# Nanobody recognition of an ANME-2 UPF0235 protein

The target was UPF0235 protein C00003105_00029 from an unclassified member of the ANME-2 cluster, possibly a single domain of it.

Target sequence: MTITDAVKKSSNGVIIDLEVIPESKNVKIISGYNPWRKRITVKLTQPPQKGKANKQLINELSKILMVSESDITLISGQTSHKKTVLIKGMDVKQVLDLLKVFCYE

Starting nanobody: QVQLQESGGGLVQAGGSLRLSCAASGRTFNIKAMGWFRQAPGTEREFVAAILAAGGVTYYADSVKGRFTISIDKAKNTVYLQMNSLKPEDTAVYYCAAILRGPNGGFSRYWGQGTQVTVSS

Predicted starting complex, target first:
């Protein structure tokens, strides 16, 4: 499984393109990869309403990527399953390595 | 589930060095990564360095690359941060952090109490 196309350099850091499945039984940050949309599939337990799934996404990513939550910005997809986050203070190699370690089992 | 105890902070002149230690106890088998964050007054806690339990791969914030080195003594469940060429902007409370696999497939992050590092000019 190759997630390289979903993780890109930006002028302000690193962008990760995601598809979120809320209200799952378990959290799984990489539950799959959609090669057609080039998005990493993420399962979250929180509902989509009132930004709960968005908050959970940021919280879980901050732990995996070893950054503060304030270093993660949801730059698109506030109300959509297709989300893009910006990560400050990292490069693409660091992000891919951390995702590989924490999420590929 | 884990307890983290930092030590080694203090006052040092610019250009000097310090070595921080963080000893982990409790359910240390589940630790996926350990690292250091820091917080200066009036700022958010920021990432400094991390080391992964598997493979020992290390990561550094850009502001500390080439000056700081993280390492681990697995026998003692202790992570170290060697801080060289210290600058006044490195002044902060330094926090040890550990990331463990949590319930429901997520992750839990544990913090130490912090140790003050003060770099004078």
């Amino acid at each position: 499984m190759t997630i390289t196309d979903a993780v890109k350099k930006s002028s302000n850091g690193v962008i990760i393109d995601l598809e979120v499945i809320p209200e799952s039984k378990n959290v799984k940050i990489i539950s799959g990869y959609n090669p057609w949309r080039k998005r990493i599939t993420v399962k979250l337990t929180q509902p989509p309403q009132k930004g709960k799934a968005n908050k959970q996404l940021i919280n879980e990513l901050s732990k995996i990527l070893m950054v503060s939550e304030s270093d993660i910005t949801l730059i698109s997809g506030q109300t959509s399953h297709k989300k893009t986050v910006l990560i400050k203070g990292m490069d693409v190699k660091q992000v891919l390595d951390l995702l590989k370690v924490f999420c590929y089992e | 589930q884990v307890q983290l105890q930092e030590s080694g902070g203090g006052l040092v002149q610019a250009g000097g060095s310090l070595r921080l230690s963080c000893a982990a106890s409790g359910r240390t088998f589940n630790i996926k990564a350990m690292g250091w964050f820091r917080q200066a007054p009036g700022t958010e806690r920021e990432f400094v360095a991390a080391i992964l339990a598997a493979g020992g791969v290390t990561y550094y914030a850009d502001s500390v690359k080439g000056r700081f080195t993280i390492s681990i003594d697995k026998a003692k469940n202790t992570v170290y941060l060697q801080m060289n060429s210290l600058k006044p902007e490195d002044t902060a409370v330094y926090y040890c952090a550990a990331i463990l696999r949590g319930p429901n497939g997520g992750f839990s992050r544990y913090w130490g109490q912090g140790t003050q590092v003060t770099v004078s000019s």

The site spanned two helical stretches of the target, one bearing Glu60, Lys63 and Ile64, the other Leu98, Val101 and Phe102. Nearby loops contributed Val27, Met66 and Ser68. Residues are numbered sequentially along each chain, not by an antibody scheme.

All structures described here, and every gain, loss or unchanged result, were computed rather than measured. Each round applied one or more swaps to the best binder so far, called the reference.

## 1. Ala33Thr

In CDR1 of the starting binder, Ala33 only grazed target Met66 and Phe102. The swap to threonine scored above the start and became the reference. Thr33 rested against Met66, although binder Lys32 lost contact with Phe102. The larger, branched side chain probably filled the space beside the methionine better.

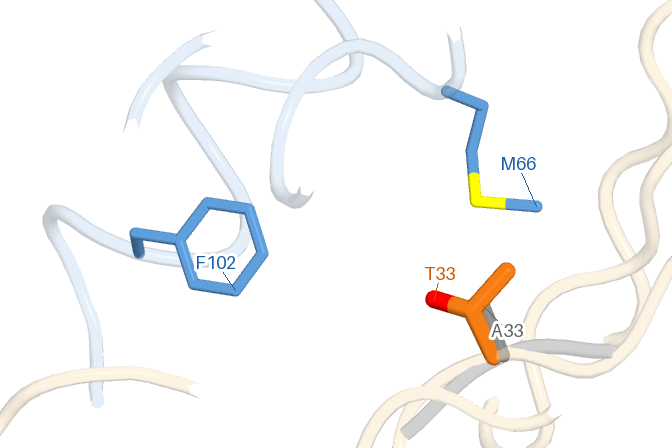
Ala33Thr is shown with the old side chain in gray, the new one in orange, and target Met66 and Phe102 in blue. Dashes in these pictures mark polar contacts in a single prediction; some don't hold up in repeat predictions, and the text doesn't count them.

## 2. Thr33Ser and Gly106Ile

Thr33 lay against target Met66, while Gly106 in CDR3 skimmed target Val27 and Glu60. Together, the swaps were predicted to be harmful and were dropped. No reliable binding geometry emerged, so contacts could not explain the result or assign it to either swap.

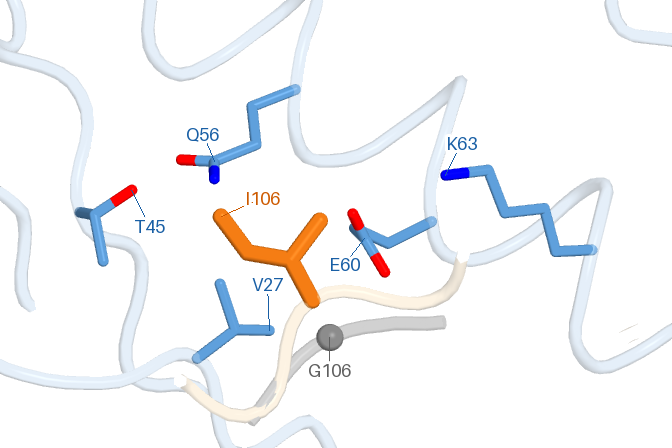
Gly106Ile is shown with target Val27, Thr45, Gln56, Glu60 and Lys63.

## 3. Arg101Gln

Arg101 in CDR3 formed a salt bridge with target Glu105. The glutamine variant was expected to be a weaker binder. Its placement on the target was uncertain, leaving the loss of positive charge as a plausible but unconfirmed cause.

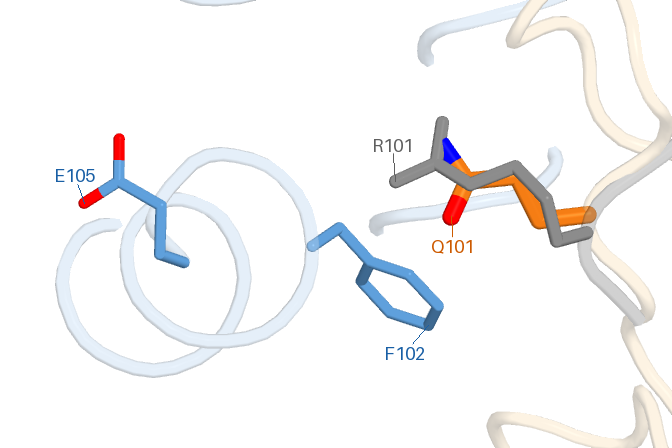
Arg101Gln appears with target Phe102 and Glu105.

## 4. Gly105Asp

Gly105 in CDR3 made only glancing contact with target Asn26 and Val27. Aspartate here was computed to be unfavorable. It settled against Asn26 but formed no salt bridge, so its carboxylate may have lost some hydration without compensation.

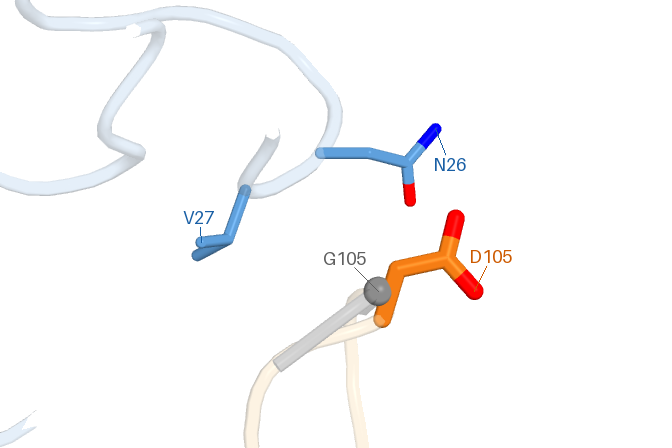
Gly105Asp is drawn with target Asn26 and Val27.

## 5. Phe107Val

Phe107 in CDR3 nestled among target Lys63, Ile64 and Phe102, its backbone hydrogen-bonded to Glu60 and Lys63. Valine was predicted to be helpful and joined Thr33 in the reference.

Val107 kept all those contacts. Binder Lys32 now met target Val101 and Phe102, and binder Glu44 replaced Arg45 as the hydrogen-bond partner of target Ser68. A compact hydrophobic group apparently sufficed, and removing the ring may have let the surfaces fit more comfortably.

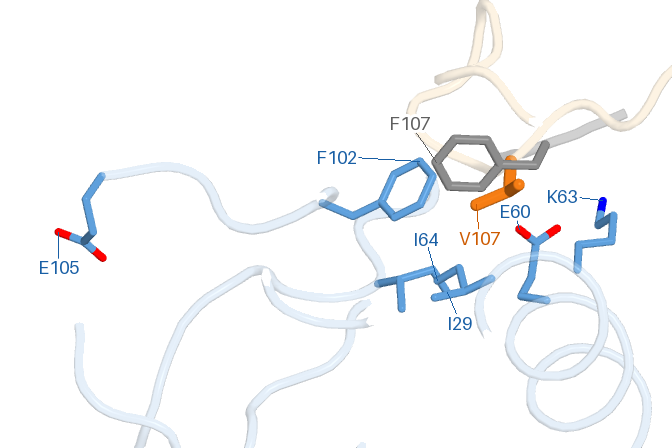
Phe107Val is shown among target residues including Glu60, Lys63, Ile64 and Phe102.

## 6. Leu52Ile and Ile99Val

Leu52 in CDR2 touched target Val101, and Ile99 in CDR3 touched target Lys63, Met66 and Phe102. The pair scored above the reference, and both swaps were carried forward.

Ile52 reached target Asp97 and Leu98 as well as Val101, while Val99 kept Met66 and Phe102 but released Lys63. The bond to target Ser68 returned from binder Glu44 to the Arg45 backbone, and Thr33 eased away from Met66. Broader coverage of the helix by Ile52 may have helped, but neither swap was tested alone.

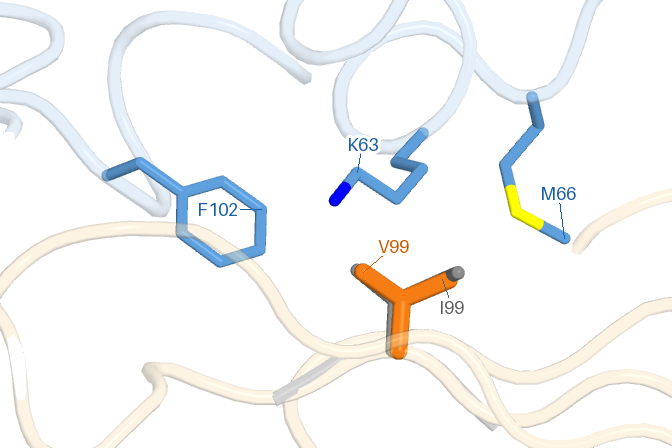
Ile99Val appears with target Lys63, Met66 and Phe102.

## 7. Arg101Val and Arg109Ile

Arg101 now lay along target Phe102 and hydrogen-bonded to its backbone, while Arg109, also in CDR3, leaned on target Lys63. The double swap scored far below the reference.

Both new side chains kept their packing partners, but valine could not supply the hydrogen bond. In the binder framework, Arg45 lost its bond to target Ser68, and Phe47 parted from target Met66. The disturbance thus seemed to spread beyond the altered loop.

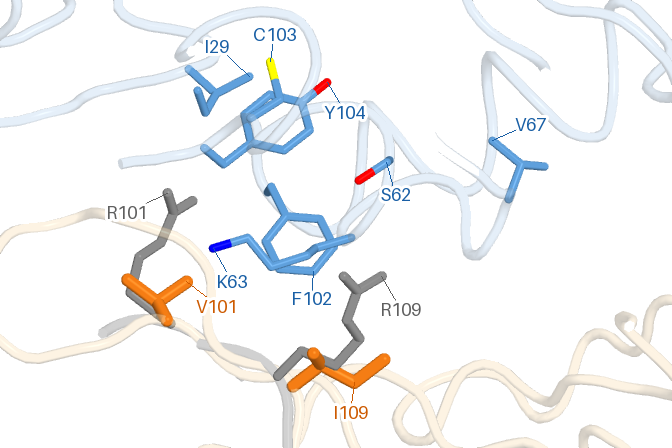
Arg101Val and Arg109Ile are drawn with target residues including Ser62, Lys63 and Phe102.

## 8. Asn104Ser and Gly106Ser

Asn104 in CDR3 shared a backbone-to-backbone hydrogen bond with target Val27, and Gly106 brushed Val27 and Glu60. The two serines were predicted to be harmless but brought no gain, so the reference stood.

The Val27 bond disappeared, as did that between binder Val107 and target Glu60. New contacts may have compensated: binder Val99 met target Lys63, and binder Arg109 bonded to target Ser62.

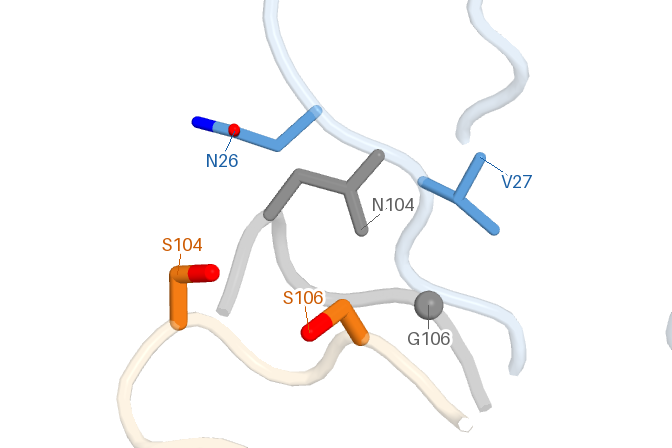
Asn104Ser and Gly106Ser are shown with target Asn26 and Val27, the old binder overlaid on the new pose.

## 9. Gly105Glu and Gly106Ala

Both glycines lightly touched target Val27, with Gly105 also near Lys28 and Gly106 near Glu60. The swaps scored about level with the reference and were not kept.

Glu105 of the binder formed a salt bridge with target Lys28, whereas Ala106 found no lasting partner. Backbone bonds from binder Asn104 to Val27 and from Val107 to Glu60 were lost, perhaps cancelling the value of the new charge pair.

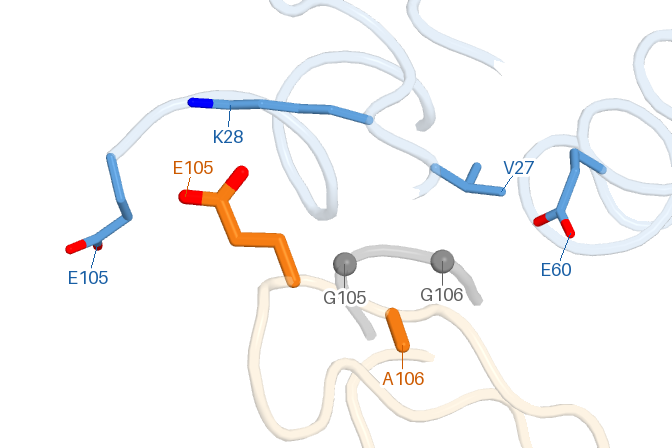
Gly105Glu and Gly106Ala appear with the target's Val27, Lys28, Glu60 and Glu105.

## 10. Gly35Leu

Gly35 in CDR1 lay just within reach of target Met66. Leucine was computed to be strongly unfavorable.

Leu35 and binder Tyr59 both gained contact with Met66, but framework Phe37 lost it. The hydrogen bonds from binder Glu44 and Arg45 to target Ser70 and Ser68 also broke. Glycine probably left room for the methionine, and filling that room shifted the framework.

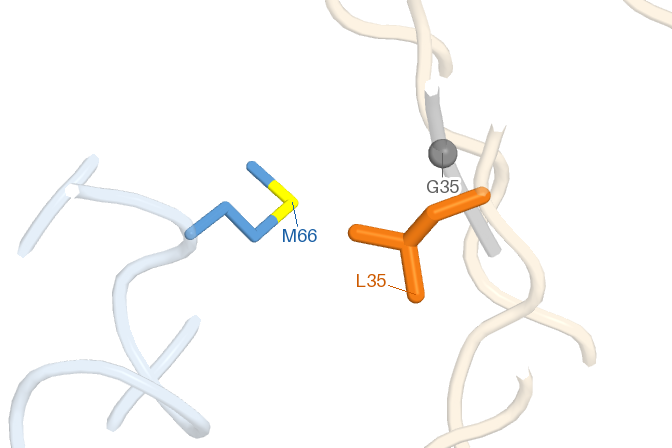
Gly35Leu is shown with target Met66.

## 11. Val99Phe and Leu100Trp

Val99 contacted target Met66 and Phe102, while its neighbor Leu100 scarcely reached Phe102. The doubly aromatic variant was expected to be a weaker binder.

Phe99 added contact with target Lys63, but Trp100 remained marginal. Among other rearrangements, binder Lys32 gained a salt bridge to target Glu105, while Ile52 left target Asp97 and Arg45 lost its Ser68 bond. The added bulk may have distorted an already close fit.

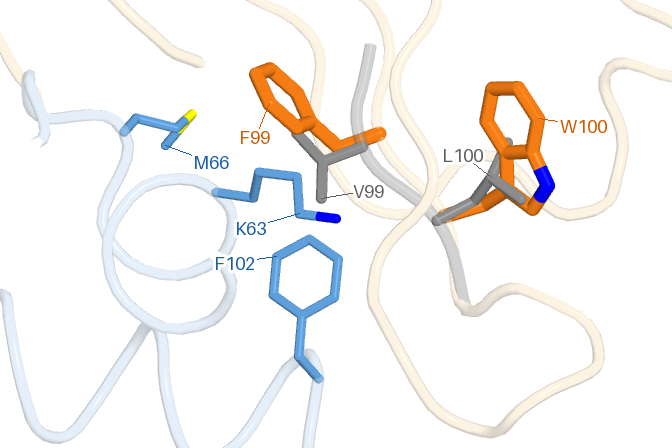
Val99Phe and Leu100Trp are drawn with target Lys63, Met66 and Phe102.

## 12. Thr33Ser and Arg101Asn

Thr33 by now only brushed target Met66 and Leu98, while Arg101 held target Phe102 through packing and a bond to its backbone. This combination scored below the reference.

Ser33 hardly reached Met66. Asn101 still touched Phe102 but hydrogen-bonded to target Glu105 instead. Together with rounds 3 and 7, this suggested that arginine's reach and charge mattered, although Thr33Ser had also featured in an earlier setback.

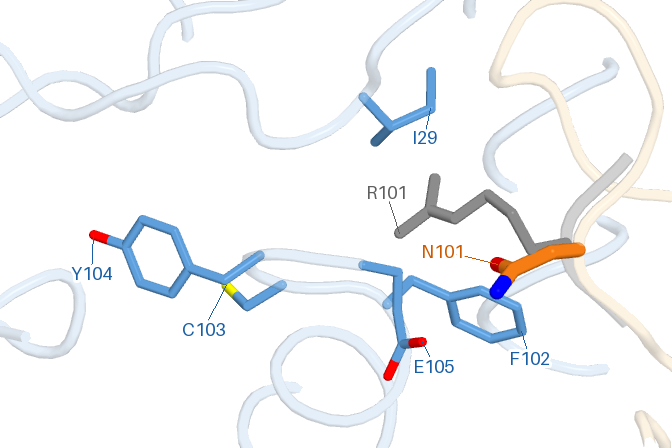
Arg101Asn appears with target residues including Phe102 and Glu105.

## 13. Lys32Tyr

Lys32 in CDR1 lay across target Val101 and Phe102. Tyrosine was predicted to be harmful. It preserved both contacts and added a hydrogen bond to target Glu105, and further contacts formed elsewhere. The modelled interface therefore offered no clear reason for the decline.

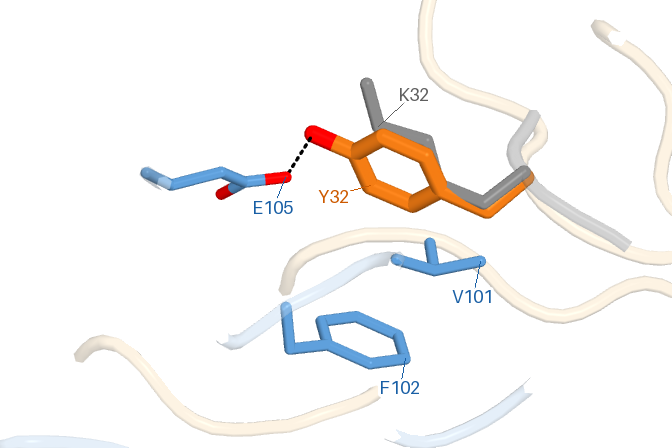
Lys32Tyr is shown with target Val101, Phe102 and Glu105.

## 14. Tyr59Leu and Gly106Asp

Tyr59 in CDR2 rested on target Gln94 and Asp97, hydrogen-bonding to the latter, while Gly106 grazed target Val27 and Glu60. The pair was computed to be roughly neutral and was not adopted.

Leu59 touched target Gln94 and Leu98, and Asp106 had no stable contact. Hydrogen bonds to target Asp97, Phe102, Val27 and Glu60 were lost. Gains elsewhere, including a bond from the binder's Tyr60 backbone to Gln94, possibly offset them.

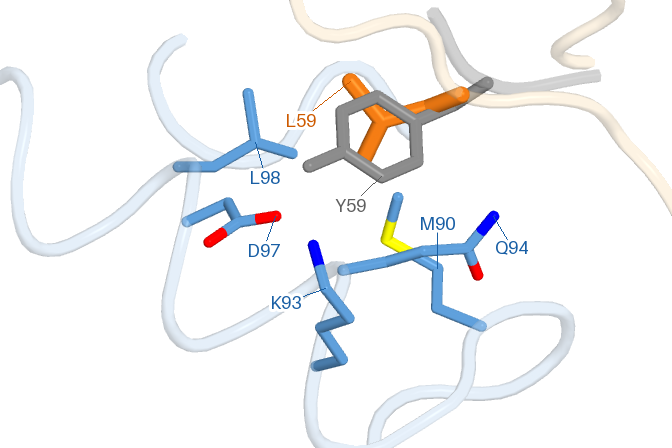
Tyr59Leu is drawn with target residues including Gln94, Asp97 and Leu98.

## 15. Arg109Leu

Arg109 rested against target Lys63. With leucine in its place, the nanobody was expected to be a much weaker binder.

Leu109 still touched Lys63, but the framework bonds to target Ser68 and Ser70 vanished. As in round 7, hydrophobic contact alone seemed insufficient. Arginine's polar tip, which bonded to target Ser62 in some models, may have helped to orient the binder.

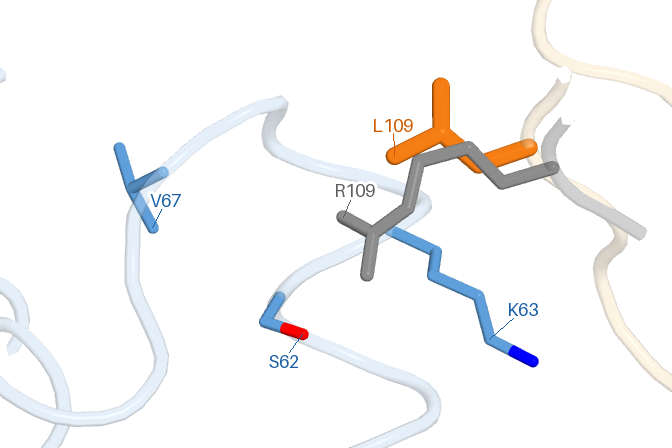
Arg109Leu appears with target Ser62, Lys63 and Val67.

## 16. Lys32Phe

Lys32, lying on target Val101 and Phe102, was exchanged for phenylalanine. The variant scored below the reference. Both contacts survived and binder Thr33 regained target Met66, so packing did not explain the loss. Since tyrosine had also been unfavorable, lysine's charge or flexibility may have mattered.

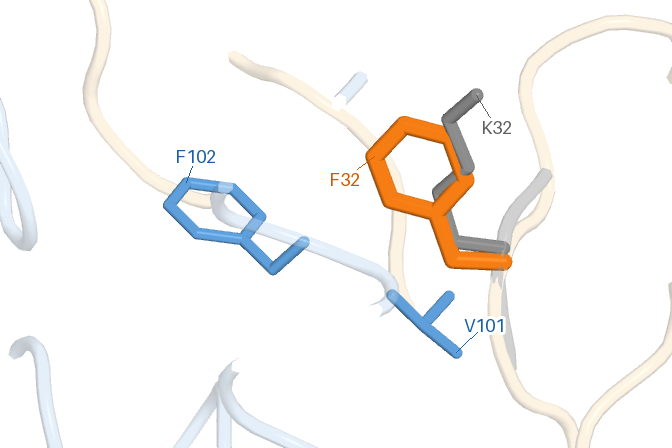
Lys32Phe is shown with target Val101 and Phe102.

## 17. Leu100Val

Leu100 had only slight contact with target Phe102. Valine was predicted to be harmless, with no advantage, and the reference was retained. Val100 was equally peripheral, which probably explained the tolerance. Nearby contacts shifted, with binder Gly106 replacing Asn104 as the backbone partner of target Val27.

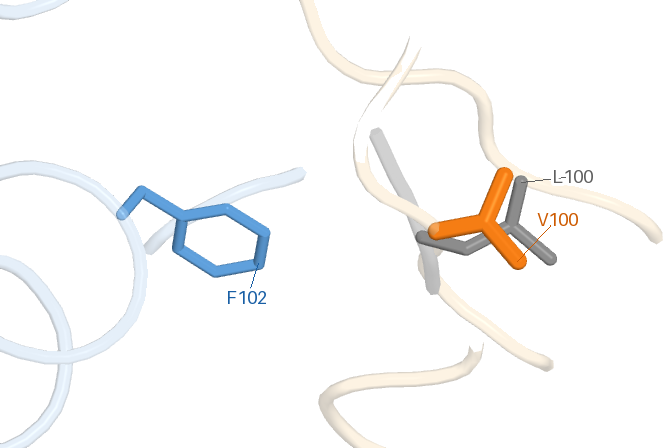
Leu100Val is drawn with target Phe102.

## The resulting design and the target's preferences

The best design was the reference from round 6, carrying Ala33Thr, Leu52Ile, Ile99Val and Phe107Val. It scored far above the starting nanobody, and its interface was predicted with confidence.

Final nanobody: QVQLQESGGGLVQAGGSLRLSCAASGRTFNIKTMGWFRQAPGTEREFVAAIIAAGGVTYYADSVKGRFTISIDKAKNTVYLQMNSLKPEDTAVYYCAAVLRGPNGGVSRYWGQGTQVTVSS

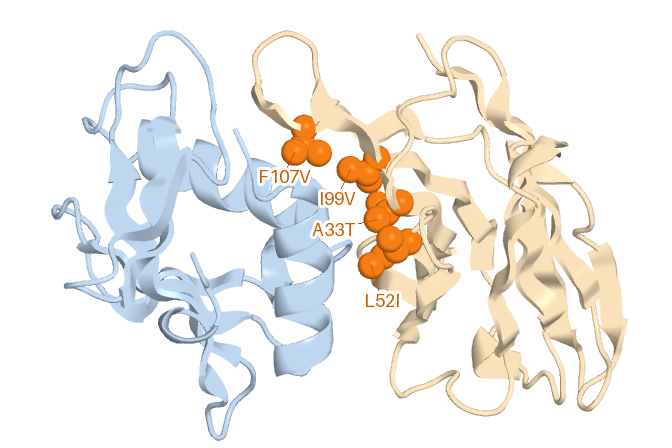
The whole final complex is shown with the target in pale blue, the binder in pale orange, and side chains that differ from the start as orange spheres.

The predictions favored compact side chains against the target's hydrophobic patch. Binder Val99 spanned Met66 and Phe102, Val107 met Ile64 and Phe102, and Ile52 covered Leu98 and Val101. Thr33 and Val107 each helped individually, whereas Ile52 and Val99 were supported only as a pair. Binder Phe37, Phe47 and Ala50 surrounded Met66, with Gly35 apparently leaving it room.

Around this core, the predictions favored keeping the binder's long, positively charged Lys32, Arg101 and Arg109. They also favored the framework hydrogen bonds from Glu44 and Arg45 to target Ser70 and Ser68, and every large decline included loss of the Arg45 bond. Binder positions 59, 100 and 104 to 106 accepted some swaps without benefit, although aspartate at 105 was unfavorable, as was isoleucine at 106 alongside Ser33.

The changes to avoid, on this computed evidence, were bulk at position 35, aromatic rings at 32 or at 99 and 100 together, shorter neutral residues at 101, and aliphatic residues at 109.